# Editing a minibinder against a bacterial thioesterase

The target is a bacterial thioesterase: MAALLQEERRYDVVPPQVLASMSGLAFMQAMLDGKLPAPPITRTMNFLITKVEKGYARAEAIPSFDFYNPIGSVHGGYAATLLDTVLGCSVHTTLEQGQGYTTLEFKVSLVKAITKDTGPIQAEGRVMTAGRRVATAEAHLRDASGRLLAHGTTTCLVFDLPTGSAPGKG

The starting minibinder is: SRIARESRELRRMNADPDADVGEAFALAIELALELIANGNDDDALWDLVERAVRRPFLHQMYGPEEGERLMRQQ

Structure prediction before any mutation:
């Protein structure tokens, strides 16, 4: 079946120079607008990041049999990937130019099984706190009727990146 | 204490050019989570964490040689 994503979309990592040249929100918006490539994992796992705002991200997916565990439902790791994506992206949208971030931990609670018959699902992530060094976020995964399927939280470290040779007398 | 032991070890690993970058990163994550749990805002401790996290990030972005050069900027 046709995936939620189309084959014409570009998928790649973004060069460090481009990443360093923009704020996190500008970077994420450029990706959504097609000015920068989409993350390769979204092709493989058939989901899209569909909205970003400062401290917020949304992703959408259509589950398929290809994502099943051997017992008869979509693998919990699929839900975890969608949640981790919007958790991380929501934090990313809060970064100033020249900052990086990394996940220290994230948690996922699976609430309801997902099957190929669940239909479209939506993950939404929102930053809860954004301190000097530490950001936290929460996320929920829901079906089209708004039923909760899973939820999670993340704790991220935010840090400054050097962008090249230090200026000086030499 | 756990913070004292972990910070001492992370300081050693950050200073050692032969230390495993991945092991230092893992220890930095553990220390960061303990600092958070204790509400510890000691800048020296957080600087240890940030160095260990920044190194693999720069290596991935710029390659190992340029990443190390950027870590060692004066």
């Amino acid at each position: 079946m046709a995936a939620l994503l189309q084959e014409e979309r570009r998928y790649d990592v973004v060069p460090p120079q481009v990443l360093a040249s923009m704020s996190g929100l500008a970077f994420m918006q450029a990706m959504l607008d097609g000015k920068l490539p989409a993350p390769p994992i979204t092709r493989t796992m058939n989901f899209l990041i569909t909205k970003v705002e400062k401290g917020y991200a949304r992703a959408e997916a259509i589950p398929s049999f290809d994502f099943y565990n051997p017992i008869g439902s979509v693998h919990g790791g699929y839900a975890a990937t969608l949640l981790d994506t919007v958790l991380g992206c929501s934090v990313h949208t809060t970064l100033e130019q020249g900052q990086g971030y990394t996940t220290l931990e994230f948690k996922v609670s699976l609430v309801k099984a997902i099957t190929k018959d669940t239909g479209p699902i939506q993950a939404e992530g929102r930053v809860m706190t954004a301190g000097r060094r530490v950001a936290t976020a929460e996320a929920h995964l829901r079906d089209a009727s708004g039923r909760l399927l899973a939820h999670g939280t993340t704790t991220c470290l935010v840090f400054d990146l050097p962008t090249g040779s230090a200026p000086g007398k030499g | 204490s756990r913070i004292a032991r972990e910070s001492r070890e992370l300081r050693r690993m950050n200073a050692d050019p032969d230390a495993d970058v991945g092991e230092a990163f893992a220890l930095a994550i553990e220390l960061a989570l303990e600092l958070i749990a204790n509400g510890n805002d000691d800048d020296a401790l957080w600087d240890l964490v940030e160095r260990a996290v920044r190194r693999p990030f720069l290596h991935q972005m710029y390659g190992p040689e340029e990443g190390e050069r950027l870590m060692r900027q004066q």

All structures and effects on binding described here are computed predictions, not measurements.

## The face over the target's strands

The first mutant combines p.Val53Ser, p.Met61Ile and p.Gln74Met, and ranks far lower than the template (the best design so far, initially the starting one). In the template, Val53 rests on the target's Thr102, Leu157 and Phe159, Met61 touches target Pro16, and Gln74 has no stable partner. The mutant cannot be placed reliably. A polar serine may suit that largely hydrophobic patch poorly, but the edits are not separated.

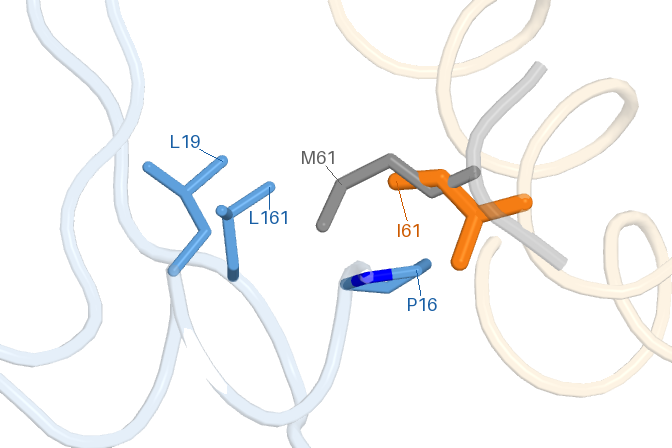
The p.Met61Ile edit, overlaid on the template's pose, with the old side chain gray, the new one orange, and target Pro16, Leu19 and Leu161 blue. Dashes in these pictures mark polar contacts in a single prediction; the text goes by what most predictions agree on, which may be fewer bonds.

Together, p.Glu50Asp, p.Val53Ala and p.Tyr62Ile are predicted to impair binding severely. The template's Glu50 forms a salt bridge with target Arg133, and its Tyr62 grazes target Pro162. Aspartate keeps the charge with less reach, and alanine offers less surface to the strands, but without a dependable pose the cause remains open.

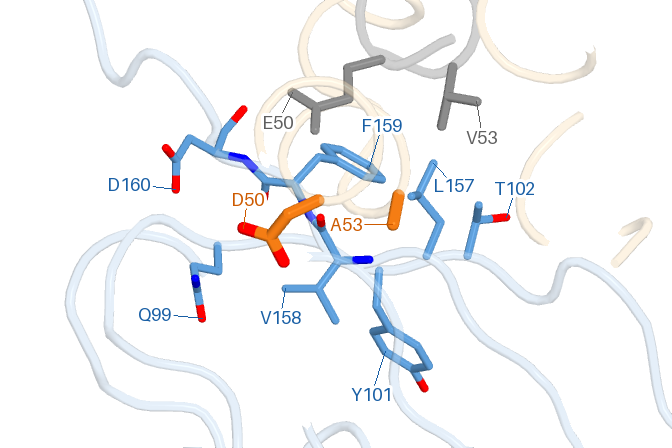
The p.Val53Ala and p.Glu50Asp edits, overlaid on the template's pose near target Thr102, Leu157 and Phe159.

With p.Leu33Arg, p.Phe57Asn and p.Gln73Leu, the design comes out far behind in the prediction. Binder Leu33 normally lies against target Leu104 and Glu105, and binder Phe57 against target Phe159 and Leu161, while Gln73 has no settled contact. Making those hydrophobic side chains polar may be why no convincing complex emerges.

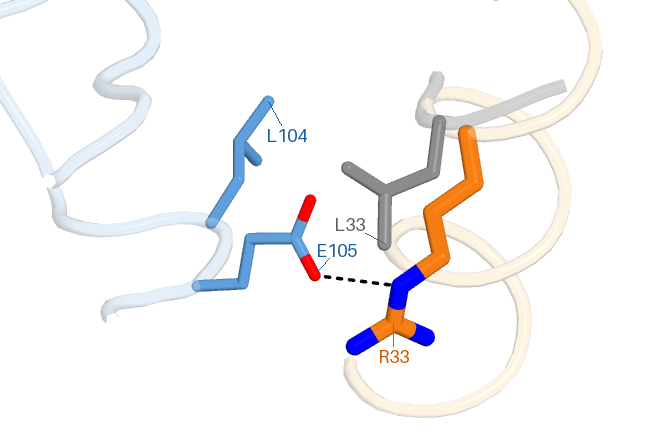
The p.Leu33Arg edit beside target Leu104 and Glu105.

The mutant carrying p.Ala32Trp, p.Ile36Val and p.Glu50Val scores far below the template. Binder Ala32 and Ile36 originally meet target Leu104 and Val134, respectively; the new arrangement is uncertain. Tryptophan could crowd the strand, the shorter residue 36 could leave a gap, and Val50 cannot form a salt bridge.

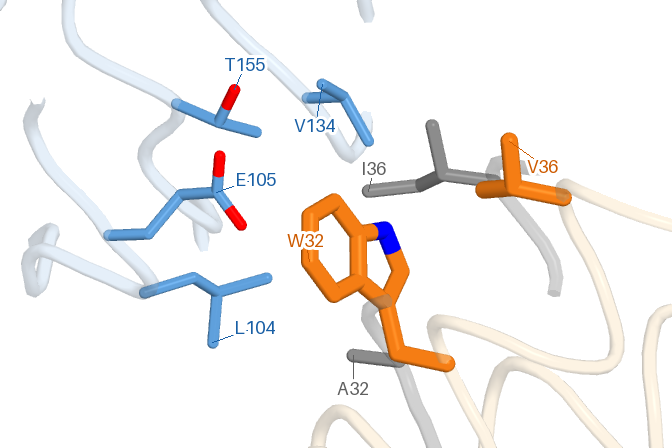
The p.Ala32Trp and p.Ile36Val edits with target Leu104, Glu105, Val134 and Thr155.

## The side toward the target's C-terminal loop

On its own, p.Phe57Asn is predicted to impair binding. Asparagine still touches target Phe159 but gives up the ring's contact with Leu161. Elsewhere, binder Arg54 shifts its packing from target Pro162 to Phe159, and binder Trp46 picks up target Val134. The position appears to need a large hydrophobic surface.

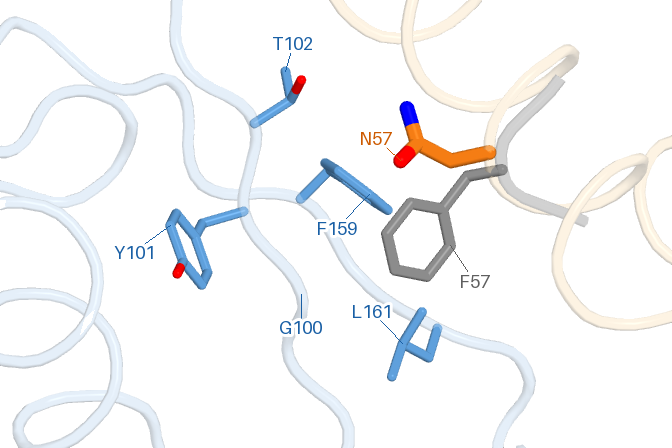
The p.Phe57Asn edit near target Tyr101, Phe159 and Leu161.

Next, p.Gln73Phe ranks lower than the template. Neither glutamine nor phenylalanine holds a steady target contact from this spot in the binder's fourth helix, so the contacts do not explain the loss.

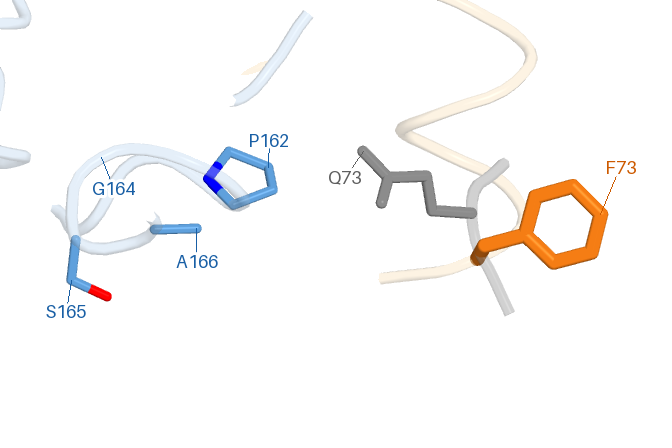
The p.Gln73Phe edit with target Pro162, Gly164, Ser165 and Ala166.

The p.Arg69Ser mutant scores about level with the template and is not kept. Arginine only brushes target Ser165, and serine finds no lasting partner, suggesting that this peripheral contact matters little. Binder Arg54 gains packing against target Phe159 without evident benefit.

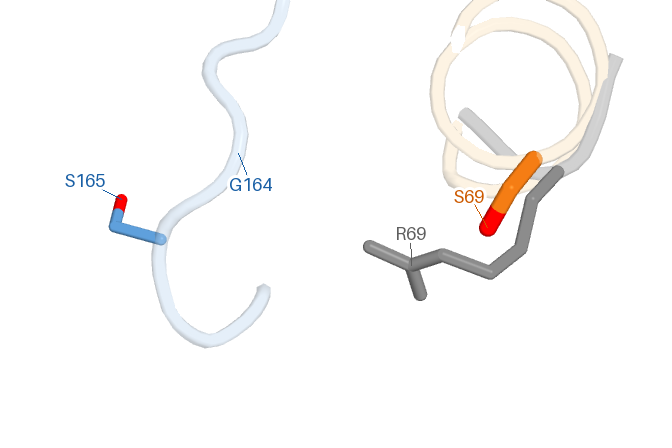
The p.Arg69Ser edit near target Gly164 and Ser165.

## The binder's second and third helices

With p.Ile36Ala alone, the modelled interface deteriorates sharply. Isoleucine covers target Val134, whereas the alanine mutant has no well-defined placement. This single edit suggests that hydrophobic bulk here helps anchor the binder.

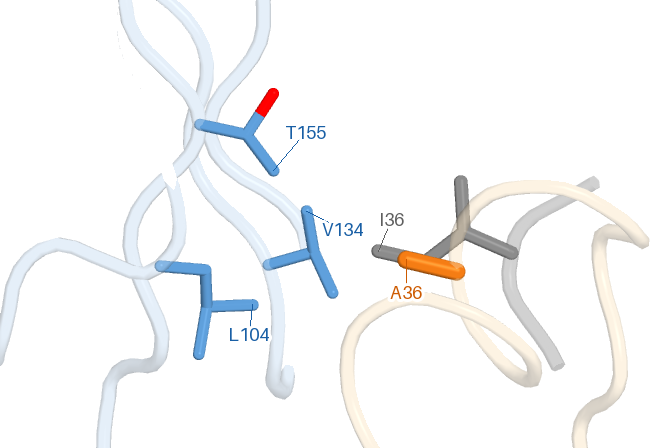
The p.Ile36Ala edit with target Leu104, Val134 and Thr155.

Combining p.Ile29Tyr, p.Asp43Glu and p.Phe57Ala puts the design far behind in the prediction. The template's Ile29 sits on target Leu104, and its Asp43 pairs with target Arg132 and Arg133. No trustworthy pose results. Losing the Phe57 ring probably contributes, given the single asparagine mutant, though a bulky tyrosine or a longer acid could also fit badly.

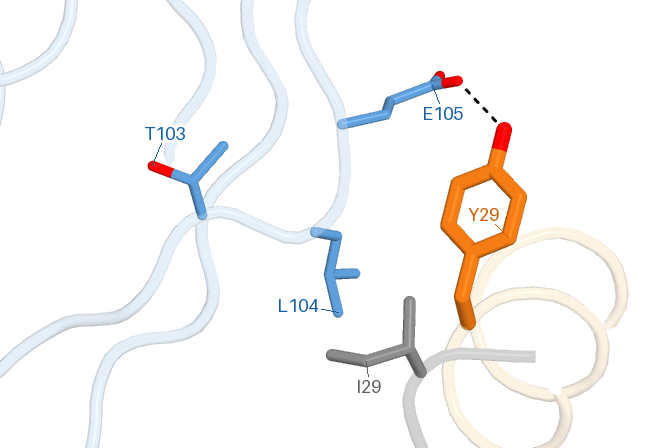
The p.Ile29Tyr edit beside target Thr103, Leu104 and Glu105.

A mutant with p.Ile29Leu, p.Val49Arg and p.Leu58Ile ranks far lower. In the template, Val49 just reaches target Leu157 and Leu58 leans on target Pro162; the mutant's docking is unresolved. A long, charged arginine beside a hydrophobic patch is a plausible culprit, but altered branching at binder positions 29 and 58 may matter too.

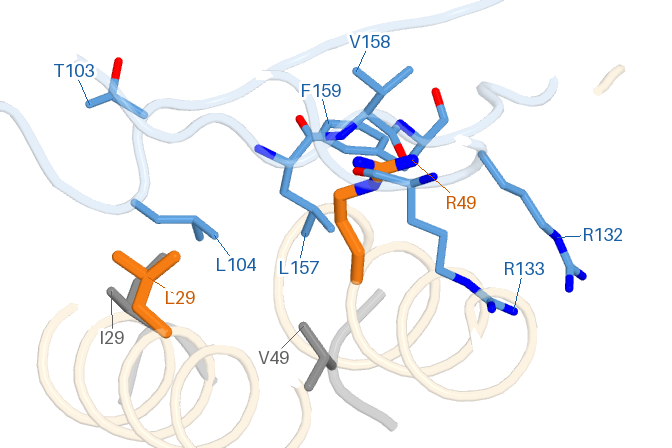
The p.Ile29Leu and p.Val49Arg edits, overlaid on the template's pose near target Leu104, Arg133 and Leu157.

## The binder's C-terminus

The single edit p.Gln74Phe is predicted to improve binding, and this mutant becomes the template. Where glutamine has no consistent partner, phenylalanine lies against target Asp160, Leu161 and Pro162. Binder Leu70 also gains target Pro162, binder Arg54 trades that proline for Phe159, and binder Trp46 adds target Val134. The terminal ring seems to extend the interface by covering nonpolar surface where the target's strand becomes a loop.

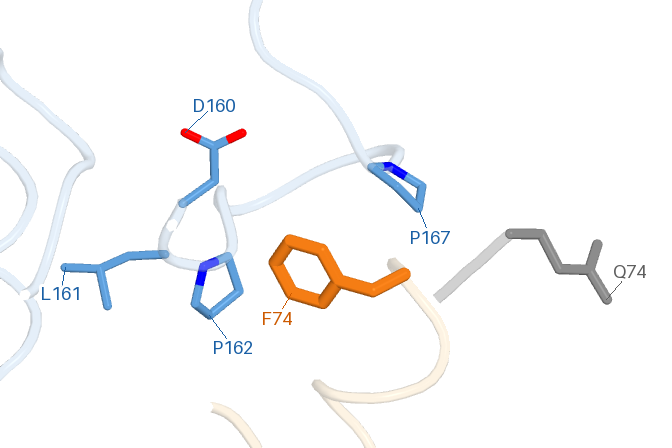
The p.Gln74Phe edit near target Asp160, Leu161 and Pro162, with the old binder overlaid on the new pose.

## The central strands and their rim

Against this template, p.Trp46Tyr leaves the prediction essentially unchanged and is not carried forward. Tyrosine retains tryptophan's contacts with target Arg133 and Val134 but loses Leu157, while binder Glu50 gains packing on target Phe159. A smaller aromatic ring apparently suffices.

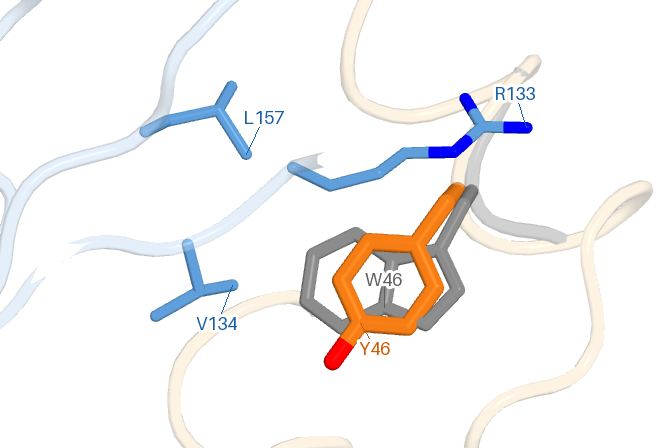
The p.Trp46Tyr edit with target Arg133, Val134 and Leu157.

Under p.Ile36Phe, p.Trp46Asp and p.Arg72Met, the modelled interface deteriorates greatly. The binder no longer docks convincingly. Aspartate removes the ring covering target Arg133, Val134 and Leu157, and phenylalanine may be too large for Ile36's place. Binder Arg72 has no steady contact to lose, making it a less likely cause.

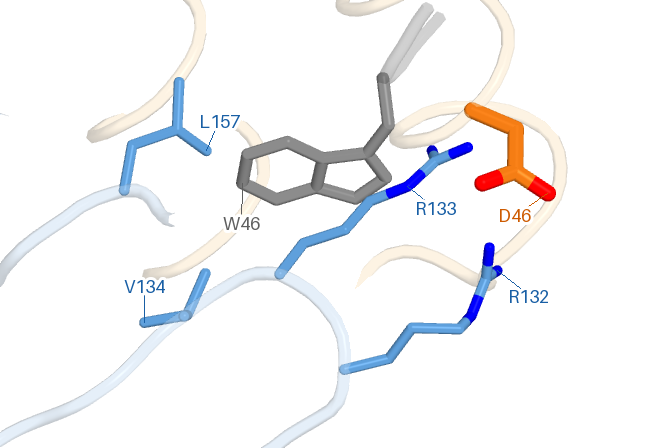
The p.Trp46Asp edit, overlaid on the template's pose near target Arg132, Arg133, Val134 and Leu157.

The combination of p.Phe25Tyr, p.Val53Ala and p.Gln73Tyr scores below the template. Tyr25 packs and hydrogen-bonds with target Thr102, which Phe25 only skims. Ala53 keeps target Phe159 but loses Thr102 and Leu157, the latter now met by binder Val49. In this template, Gln73 contacts target Pro162 and Pro167 and hydrogen-bonds to the Thr163 backbone; tyrosine retains only Pro167. That loss may outweigh the gains, though no edit is isolated.

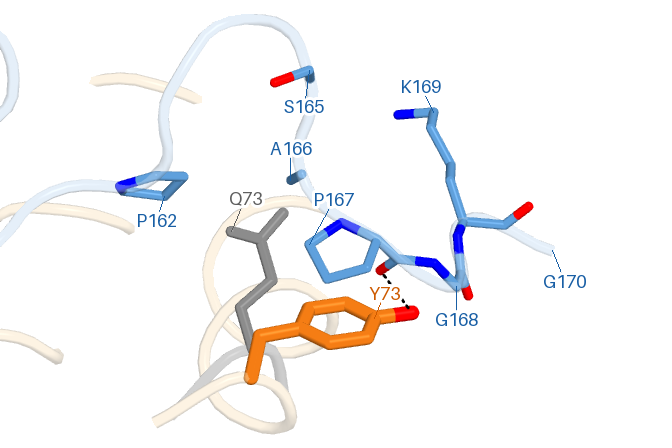
The p.Gln73Tyr edit beside target residues including Pro162 and Pro167.

With p.Arg2Ile, p.Ile29Val and p.Val53Ala, the mutant comes out ahead in the prediction, and all three edits enter the template. Binder residue 2 has no stable target contact either way, Val29 stays on target Leu104, and Ala53 only grazes valine's former partners. Meanwhile, binder Phe25 and Val49 settle onto target Thr102 and Leu157, respectively. Smaller side chains may let their neighbours seat more closely, but no single edit can take the credit. Alanine at 53 is evidently tolerated in this setting.

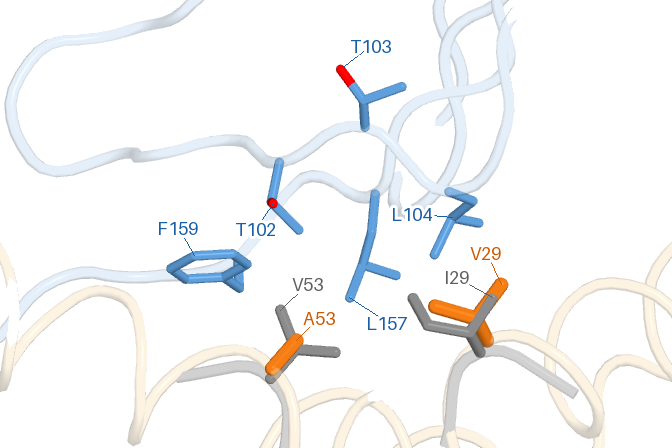
The p.Val53Ala and p.Ile29Val edits with target Thr102, Leu104, Leu157 and Phe159.

Introducing p.Phe25His, p.Glu50Ala and p.Phe57Gln is predicted to impair binding greatly. His25 exchanges packing on target Thr102 for a hydrogen bond, and Ala50 loses the salt bridge to target Arg133. Gln57 keeps target Phe159 and bonds to the Tyr101 backbone, but loses Leu161. Binder Gln73 also releases target Pro162 and the Thr163 backbone, and binder Phe74 releases target Asp160. The new hydrogen bonds seem poor compensation.

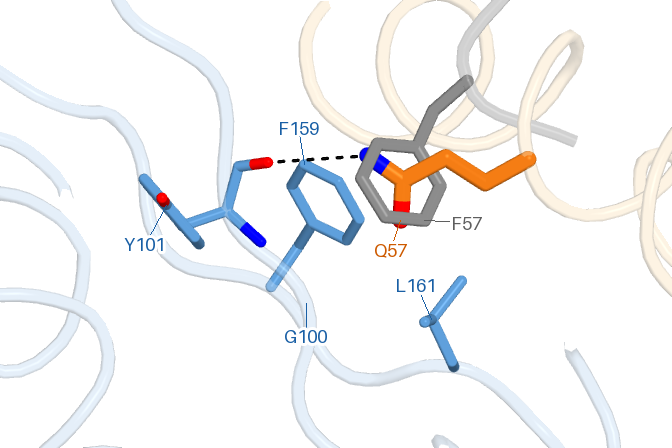
The p.Phe57Gln edit with target Gly100, Tyr101, Phe159 and Leu161.

The related mutant with p.Phe25His, p.Asn38His and p.Phe57Gln ranks far lower than the template. His25 and Gln57 make the same exchanges, Gln73 again loses its hold on the target loop, and binder residue 38 has no regular partner before or after. Because Glu50 is retained, removing its charge is not necessary for a large drop. That points toward the polar replacements of the phenylalanines, whose hydrogen bonds may not repay the cost of shedding water.

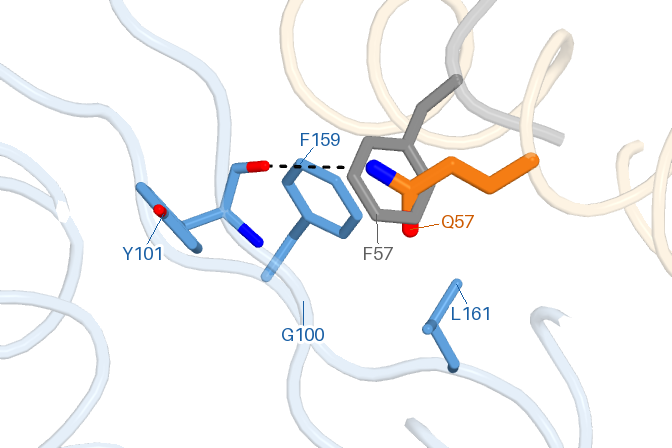
Target Gly100, Tyr101, Phe159 and Leu161 around the p.Phe57Gln edit.

## The interface as a whole

The best design carries p.Arg2Ile, p.Ile29Val, p.Val53Ala and p.Gln74Phe. It ranks far higher than the start, and its interface is predicted with confidence.

Its sequence is: SIIARESRELRRMNADPDADVGEAFALAVELALELIANGNDDDALWDLVERAARRPFLHQMYGPEEGERLMRQF

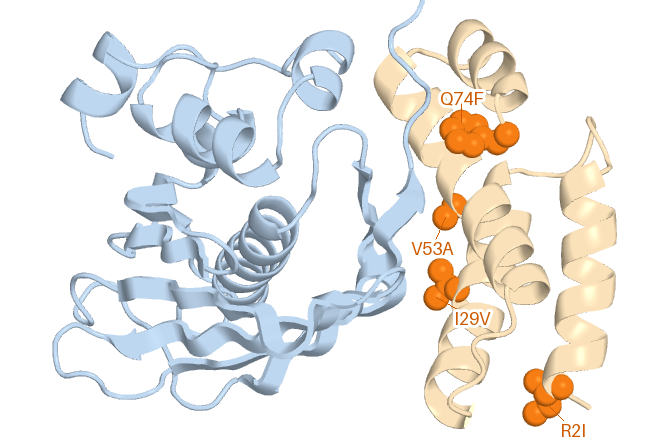
The final complex, with the target pale blue, the binder pale orange, and side chains that differ from the start as orange spheres.

The predictions favor a closely fitted hydrophobic face over the target's strands. Single edits support binder Ile36 against target Val134, binder Phe57 against target Phe159 and Leu161, and either tryptophan or tyrosine at binder position 46. Combined edits suggest, less firmly, keeping Phe25 and Leu33, with compact nonpolar residues at binder positions 29, 32, 49 and 53.

At one edge, the best model pairs binder Asp43 with target Arg132 and Arg133, and binder Glu50 with Arg133, although neither acid is tested alone. At the other, the predictions favor binder Phe74 over target residues 160 to 162, with binder Gln73 available to hydrogen-bond to target Thr163.

They disfavor trimming Ile36 to alanine or making Phe57 polar. More tentatively, they argue against adding charge or much larger side chains within the hydrophobic face, and against trading its aromatic packing for hydrogen bonds.